The target was the minor capsid protein from Ruminococcus sp.: MAGVTITLNMAAVKERLQEAAQRAVADTAMAALKDCNYYCKQDQGQLIASSQIHSEPEKGILRWKTPYARRQYYLDAARKKPNPNARKMWAHHAASVHGAEWLLRMQTAFTKYAKER

The starting nanobody, numbered sequentially rather than by an antibody scheme, was: QVQLVESGGGSVQAGGSLRLSCAASGSISSTTYMAWFRQAPGKGREGVAVINRSIAYGDAVKGRFTISQDNAKNTLYLQMNSLKPEDTAMYYCAASTIDIDVDEGTLFFGPFYWGQGTQVTVSS

Here is the predicted structure of the unmutated complex.
């Protein structure tokens, strides 16, 4: 699909919009991380801790990084756990429950931040 | 890629109802979130409702608007009841995705795709 672009001071406008988007994504990513970790397996606590260390909220990236993260993500068998809400595919589950809220929050935040600058 | 076409906008007196429709085509999957946004003159774009397996509403419309979708026809609806002059805005259909890359162990948000909008005007 072809678009039409009107050029004004595109560099300054582009930078302002990029900053607003980055802030909106970061706010939303932090909320999404909390929701995902509500369902995250807490075996030895390493999965949740890795997500807090390795996530890049300003880029919208949530990352669980341990030697067994991928196996734990898909492992169907449940073991006794400190977290009664833990389940396999915790990010998919969190998205199915909360994803609409995340997207509403993100666009609302973008509109707010784009206006402040 | 997703293409979105809105219809059903118009003028109505306060207290009235309207039903907006959005025909969607292209790459639509179980990870696609469909949404309605609106923009009043002089204001930023405001989230109205988002739907996938769950639904979220903006505070200003809770209890008055209902989002729904007909998966067989790839059609999104917004039933707007008890309309107020403050609901006057251009209403946009939108779509986005929430993607999970298990090889990278990451969750990330896709871009928003937007329709052209349909005008809703509510008069006193």
């Amino acid at each position: 699909m072809a678009g039409v672009t009107i050029t004004l001071n595109m560099a300054a406008v582009k930078e302002r919009l990029q900053e607003a988007a980055q802030r909106a994504v970061a706010d939303t990513a932090m909320a999404a991380l909390k929701d995902c970790n509500y369902y995250c397996k807490q075996d030895q606590g390493q999965l949740i801790a890795s997500s807090q260390i390795h996530s890049e909220p300003e880029k919208g990236i949530l990352r669980w990084k341990t030697p067994y993260a991928r196996r734990q993500y898909y492992l169907d068998a449940a073991r006794k756990k400190p977290n009664p809400n833990a389940r396999k595919m915790w990010a998919h589950h969190a998205a199915s429950v909360h994803g609409a809220e995340w997207l509403l929050r993100m666009q609302t935040a973008f509109t707010k931040y784009a206006k402040e600058r | 890629q997703v293409q979105l076409v809105e219809s059903g906008g118009g003028s109505v007196q306060a207290g009235g109802s309207l039903r907006l429709s959005c025909a969607a085509s292209g790459s639509i999957s179980s990870t696609t979130y469909m949404a309605w946004f609106r923009q009043a003159p002089g204001k930023g774009r405001e989230g109205v409702a988002v739907i996938n397996r769950s639904i979220a509403y903006g505070d200003a419309v809770k209890g008055r608007f209902t989002i729904s979708q007909d998966n067989a026809k790839n059609t999104l609806y917004l039933q707007m009841n008890s309309l107020k002059p403050e609901d006057t805005a251009m209403y946009y259909c939108a779509a986005s995705t929430i993607d999970i890359d298990v090889d990278e162990g990451t969750l990330f948000f896709g871009p928003f795709y937007w329709g052209q909008g349909t005008q809703v005007t509510v008069s006193s």

All structures and effects on binding were computed, not measured.

The first mutant combined R53K in CDR2 with I100Q in CDR3. Arg53 had rested on the target's Ser96, and Ile100 on its Ala91 and His92. Predicted affinity was higher, and this became the reference, the design on which further edits were made. Lys53 only grazed Ser96, while Gln100 hydrogen-bonded to His92. That bond may have helped, but other contacts were lost and neither edit was tested alone.

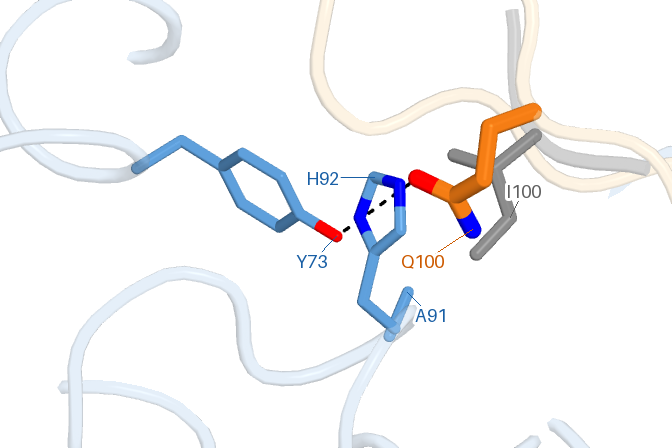
I100Q near the target's Tyr73, Ala91 and His92, with the old side chain gray, the new one orange and target residues blue. In every panel, a dashed line is a polar contact in that particular model; some don't hold up in repeat predictions, and the text doesn't count them.

Next came T31N, K53R and G105M. Thr31 in CDR1 had no steady partner, Lys53 grazed the target's Ser96, and Gly105 in CDR3 skimmed its Leu62, Arg63, Trp64 and Tyr73. The mutant scored below the reference and was dropped. Asn31 stayed unengaged, Arg53 regained Ser96, and Met105 lay against Ala69, Arg70 and Tyr73, with a backbone hydrogen bond to Trp64. The binder's Leu107 lost the target's Trp102, but the contacts gave no clear explanation.

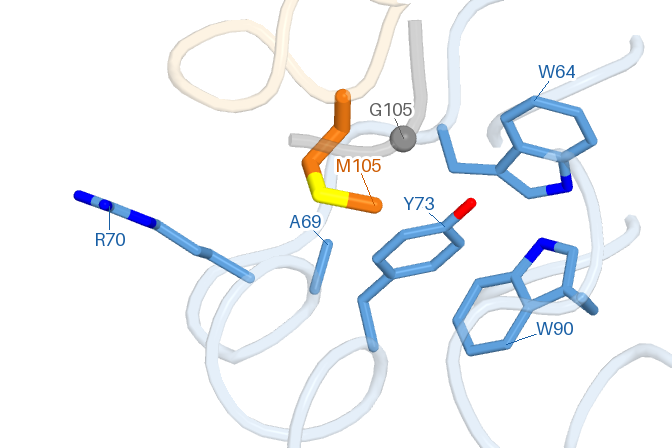
G105M with the target's Trp64, Ala69, Arg70, Tyr73 and Trp90.

Y33L, A56H and Q100S touched all three CDRs. On the target, Tyr33 had hydrogen-bonded to the Ala95 backbone and covered Gly99, Ala100 and Leu103; Ala56 had met Ala100, Glu101 and Leu104; and Gln100 had held His92. The set was predicted to diminish binding sharply and was rejected. No reliable complex emerged. Losing a flat ring against the helix, or crowding it with histidine, could have been responsible.

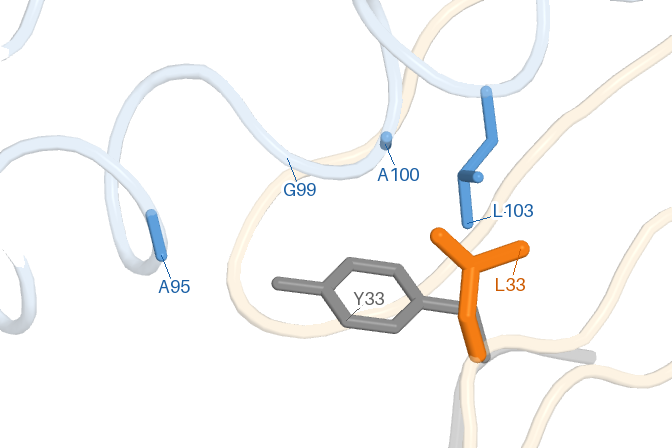
Y33L laid onto the reference pose, beside the target's Ala95, Gly99, Ala100 and Leu103.

V50I and Y57F both fell in CDR2, where Val50 sat against the target's Ala100, Leu103 and Leu104, and Tyr57 brushed Leu104. The pair underperformed badly in silico and was discarded. The nanobody could not be placed with confidence, though both edits were conservative. Perhaps the space around Val50 had no room for another carbon.

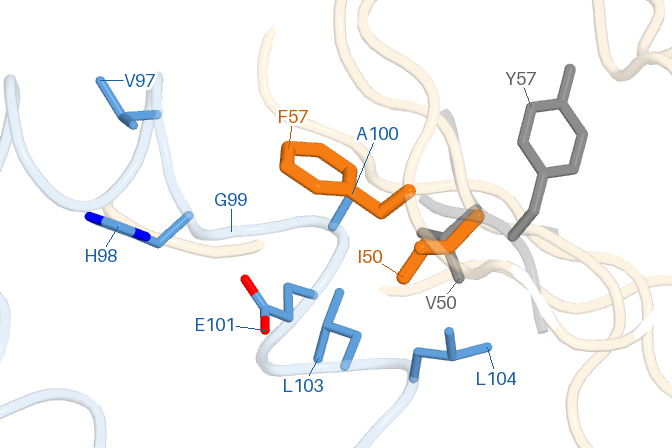
V50I and Y57F laid onto the reference pose, along the target's Val97 to Glu101, Leu103 and Leu104.

In CDR3, E104Q was paired with F109L. Glu104 had hardly reached the target's Trp64, whereas Phe109 touched its Thr28, Ala32, Gly60, Trp102, Leu103 and Met106, with a backbone hydrogen bond to Gly60. Predicted affinity was far lower, so the reference stood. The binding mode became uncertain, plausibly because leucine could not fill the largely nonpolar pocket that the ring had occupied.

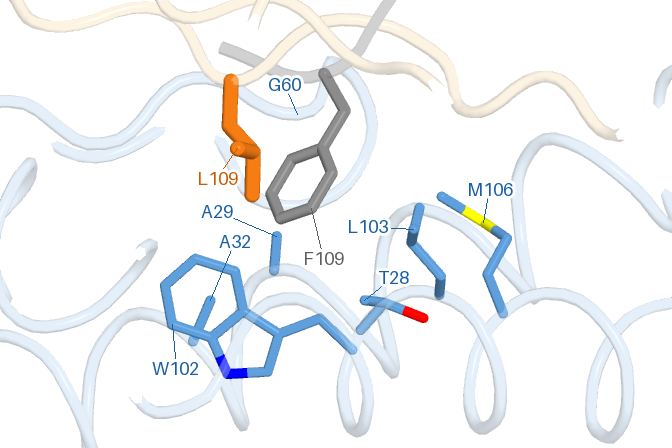
F109L among the target's Thr28, Ala29, Ala32, Gly60, Trp102, Leu103 and Met106.

Y57L and F108V replaced aromatic residues: Tyr57, at the edge of the target's Leu104, and Phe108 in CDR3, lying on its Ile61. These edits were expected to hurt greatly and were not kept. There was no dependable pose to inspect. A short, branched valine may have covered Ile61 poorly, though the edits could not be separated.

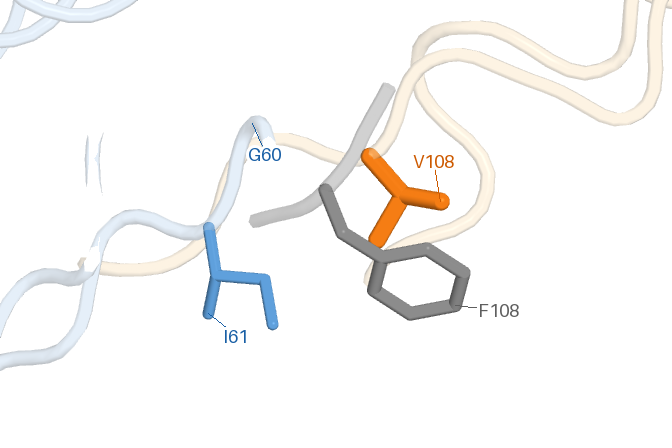
F108V laid onto the reference pose, next to the target's Gly60 and Ile61.

Another mutant introduced leucines through S54L and T106L. Ser54 in CDR2 had hydrogen-bonded to the backbone of the target's Ser96, and Thr106 in CDR3 had lightly touched its Ile61 to Arg63 strand. It scored far below the reference and was set aside. Its placement was unresolved, but leucine lacks a hydroxyl and may have been too bulky so near the target's backbone.

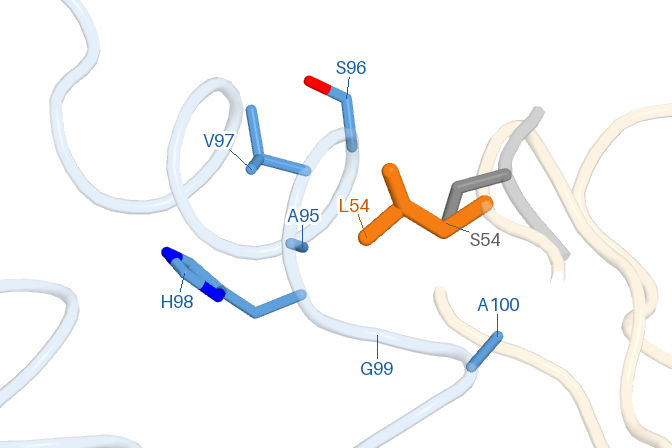
S54L laid onto the reference pose, facing the target's Ala95 to Ala100.

I98V and L107F shrank one CDR3 side chain and enlarged another. Ile98 had contacted the target's Gly99, Trp102 and Leu103, while Leu107 met its Leu62, Ala91 and Trp102 and paired backbones with Leu62. Predicted affinity fell steeply, and the reference was retained. No trustworthy arrangement was found, suggesting that the fit around Trp102 depended on shape as well as hydrophobicity.

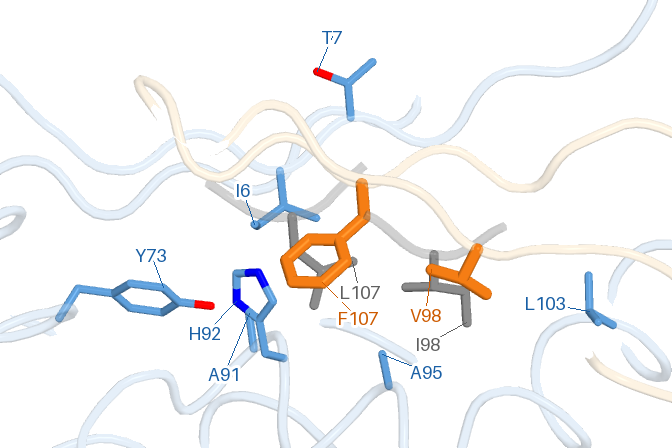
L107F and I98V with the target's Ile6, Thr7, Tyr73, Ala91, His92, Ala95 and Leu103.

K53L and L107Y followed, altering the lysine that grazed the target's Ser96 and the leucine tucked against its Leu62, Ala91 and Trp102. The combination was predicted to diminish binding severely and was abandoned. Again the complex was poorly defined. Both rings tried at 107 had now accompanied large losses, consistent with a site sized for leucine.

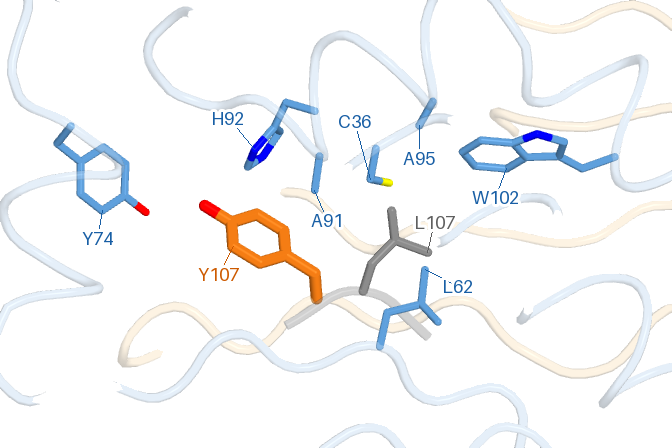
L107Y laid onto the reference pose, amid the target's Cys36, Leu62, Tyr74, Ala91, His92, Ala95 and Trp102.

D99N, Q100I and G105M all lay in CDR3. Asp99 had no stable contact, Gln100 hydrogen-bonded to the target's His92, and Gly105 skimmed its Leu62 to Trp64 and Tyr73. This mutant outperformed the reference in silico and replaced it. Asn99 remained free, Ile100 recovered Ala91 alongside His92, and Met105 settled against Trp64, Ala69 and Tyr73, its backbone bonded to Trp64. The binder's Val102 also regained Tyr73. Better nonpolar burial was a plausible cause, although G105M had appeared in a losing mutant too, so its effect may have depended on the accompanying edits. The bond to His92 was apparently dispensable.

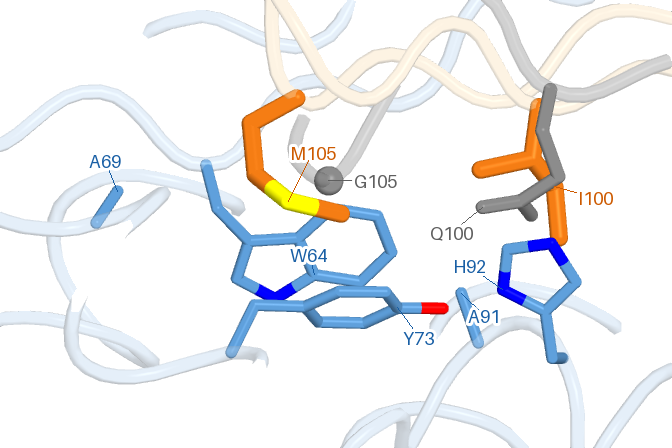
G105M and Q100I with the target's Trp64, Ala69, Tyr73, Ala91 and His92.

V50T and F109I were tried on that background. Val50 touched the target's Ala100, Leu103 and Leu104, and Phe109 its Thr28, Ala29, Gly60, Trp102, Leu103 and Met106. Predicted affinity was much lower, and neither edit was kept. Thr50 retained only Ala100, Ile109 made just a backbone hydrogen bond to Gly60, and the binder's Ile98 lost Gly99 and Leu103. A polar group at 50 and a smaller side chain at 109 probably left the nonpolar core poorly filled.

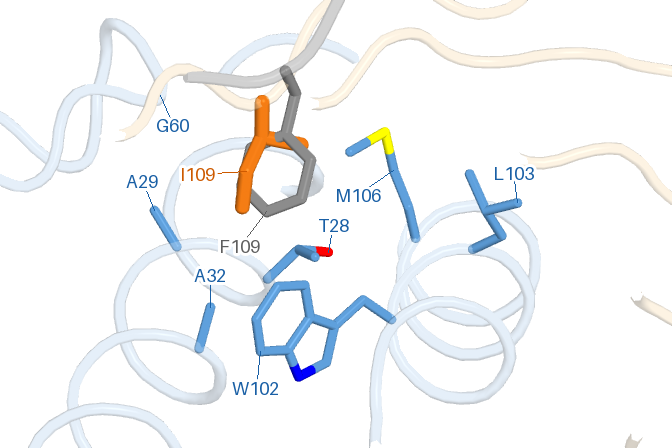
F109I with the target's Thr28, Ala29, Ala32, Gly60, Trp102, Leu103 and Met106.

Y57M and I100V changed the tyrosine brushing the target's Leu104 and the isoleucine on its Ala91 and His92. The mutant scored about level with the reference, which stayed in place. Met57 and Val100 kept the same partners, suggesting that neither the ring at 57 nor the extra carbon at 100 was essential.

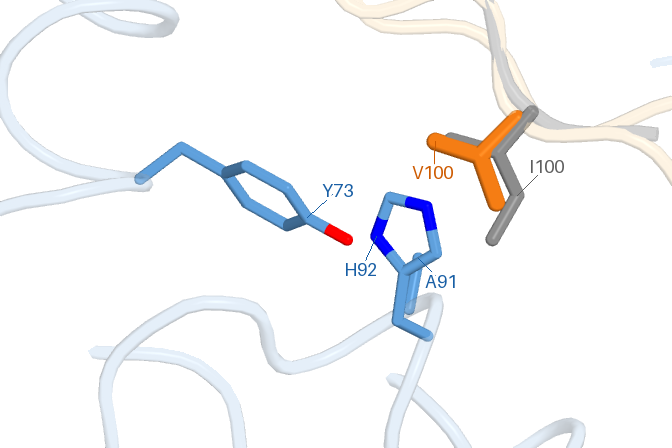
I100V near the target's Tyr73, Ala91 and His92.

Then came Y57N, G58N and I98M. Tyr57 and Gly58 in CDR2 had only skirted the target's Leu104, while Ile98 lay on its Gly99, Trp102 and Leu103. The edits were expected to hurt substantially and were discarded. Both asparagines stayed peripheral, but Met98 traded the old partners for Ala95. The binder's Ser54 lost its bond to Ser96, and Phe109 loosened from Thr28 and Gly60. As with valine earlier, isoleucine's shape may have been hard to replace.

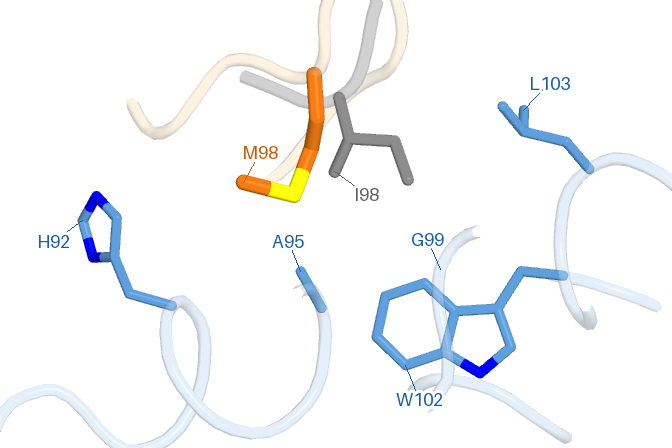
I98M with the target's His92, Ala95, Gly99, Trp102 and Leu103.

Y33F was combined with F108R. Tyr33 had hydrogen-bonded to the target's Ala95 backbone and covered its Gly99, Ala100 and Leu103, and Phe108 had rested on its Ile61. The pair was predicted to boost binding and became the reference. Phe33 kept the nonpolar contacts without the bond, implying that the ring mattered more than the hydroxyl. Arg108 still lay on Ile61, perhaps through a long aliphatic stem that valine had lacked, despite the like charge of the target's Arg63 nearby. Phe109 also regained Ala32, but which edit drove the gain was unclear.

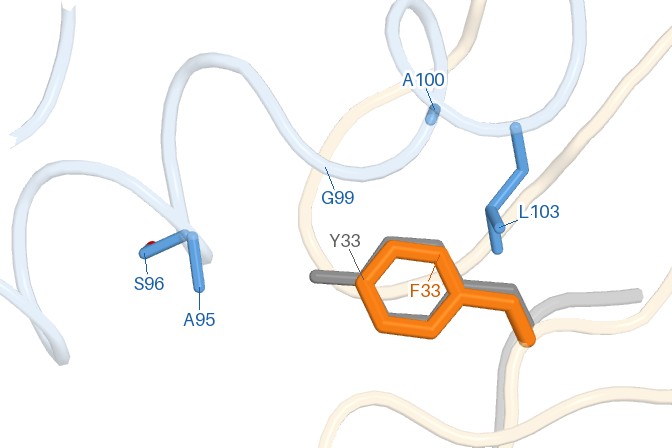
Y33F beside the target's Ala95, Ser96, Gly99, Ala100 and Leu103.

T106Q and F109Q put amides into CDR3. Thr106 now rested on the target's Ile61 and Arg63, and Phe109 filled its pocket between Thr28, Ala32, Trp102 and Met106. The mutant underperformed heavily in silico and was rejected. It had no convincing pose. Glutamine would be costly to bury in that pocket, and every replacement of Phe109 had coincided with a large loss.

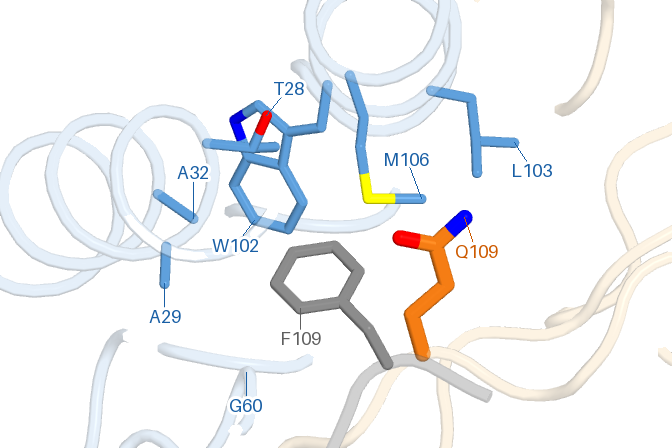
F109Q among the target's Thr28, Ala29, Ala32, Gly60, Trp102, Leu103 and Met106.

Y57W and T106I enlarged the residue brushing the target's Leu104 and the one lying on its Ile61 and Arg63. This mutant scored far below the reference and was not adopted. Trp57 reached Ala100, Glu101 and Leu104, but the binder's Ser54 lost its bonds to the Ser96 and Val97 backbone, and Ala56 left Ala100. Ile106 kept only Arg63. The larger ring may have displaced CDR2, although all the larger residues tried at 106 had also fared badly.

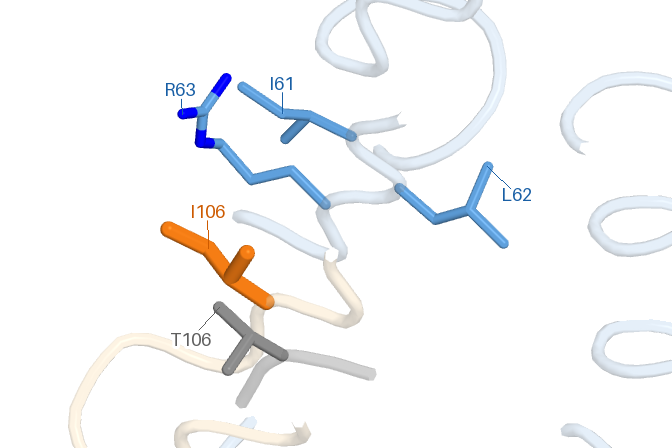
T106I against the target's Ile61, Leu62 and Arg63.

The best design carried Y33F, R53K, D99N, G105M and F108R. Its modelled interface was confident, and its predicted affinity far exceeded that of the start: QVQLVESGGGSVQAGGSLRLSCAASGSISSTTFMAWFRQAPGKGREGVAVINKSIAYGDAVKGRFTISQDNAKNTLYLQMNSLKPEDTAMYYCAASTINIDVDEMTLRFGPFYWGQGTQVTVSS

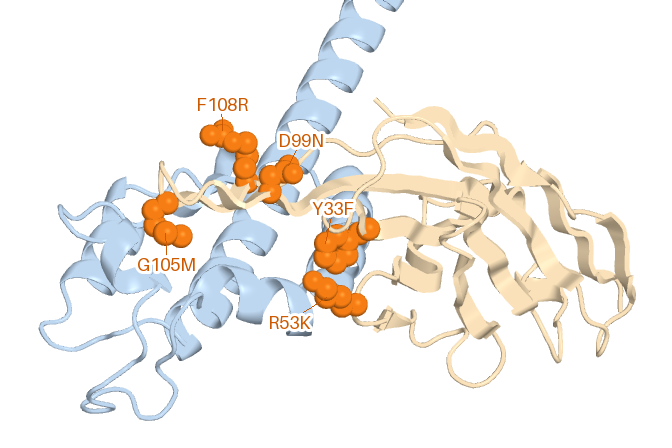
The final complex, with the target pale blue, the binder pale orange and side chains differing from the start as orange spheres.

Overall, the predictions favored close nonpolar contact with the target's helical face from Gly99 to Met106, supplied by an aromatic ring at binder position 33, Val50, a small Ala56, Ile98, Leu107 and especially Phe109. They also favored CDR3 running along the target's Gly60 to Trp64 strand, with backbone hydrogen bonds from positions 105, 107 and 109, a compact threonine at 106 and a side chain at 108 long enough to cover Ile61. Met105 and isoleucine or valine at 100 suited the neighboring surface. The binder's polar anchors were Ser54 on the Ser96 and Val97 backbone, Asp103 in a salt bridge with Arg70, and framework Arg45 on Thr111.

Since edits always came in groups, the cautions remained inferences. The predictions disfavored smaller or polar residues at 109, rings at 107, reshaping 50 or 98, and added bulk at 54, 56 or 106. Extra contacts, like those of Trp57, did not by themselves bring higher predicted affinity.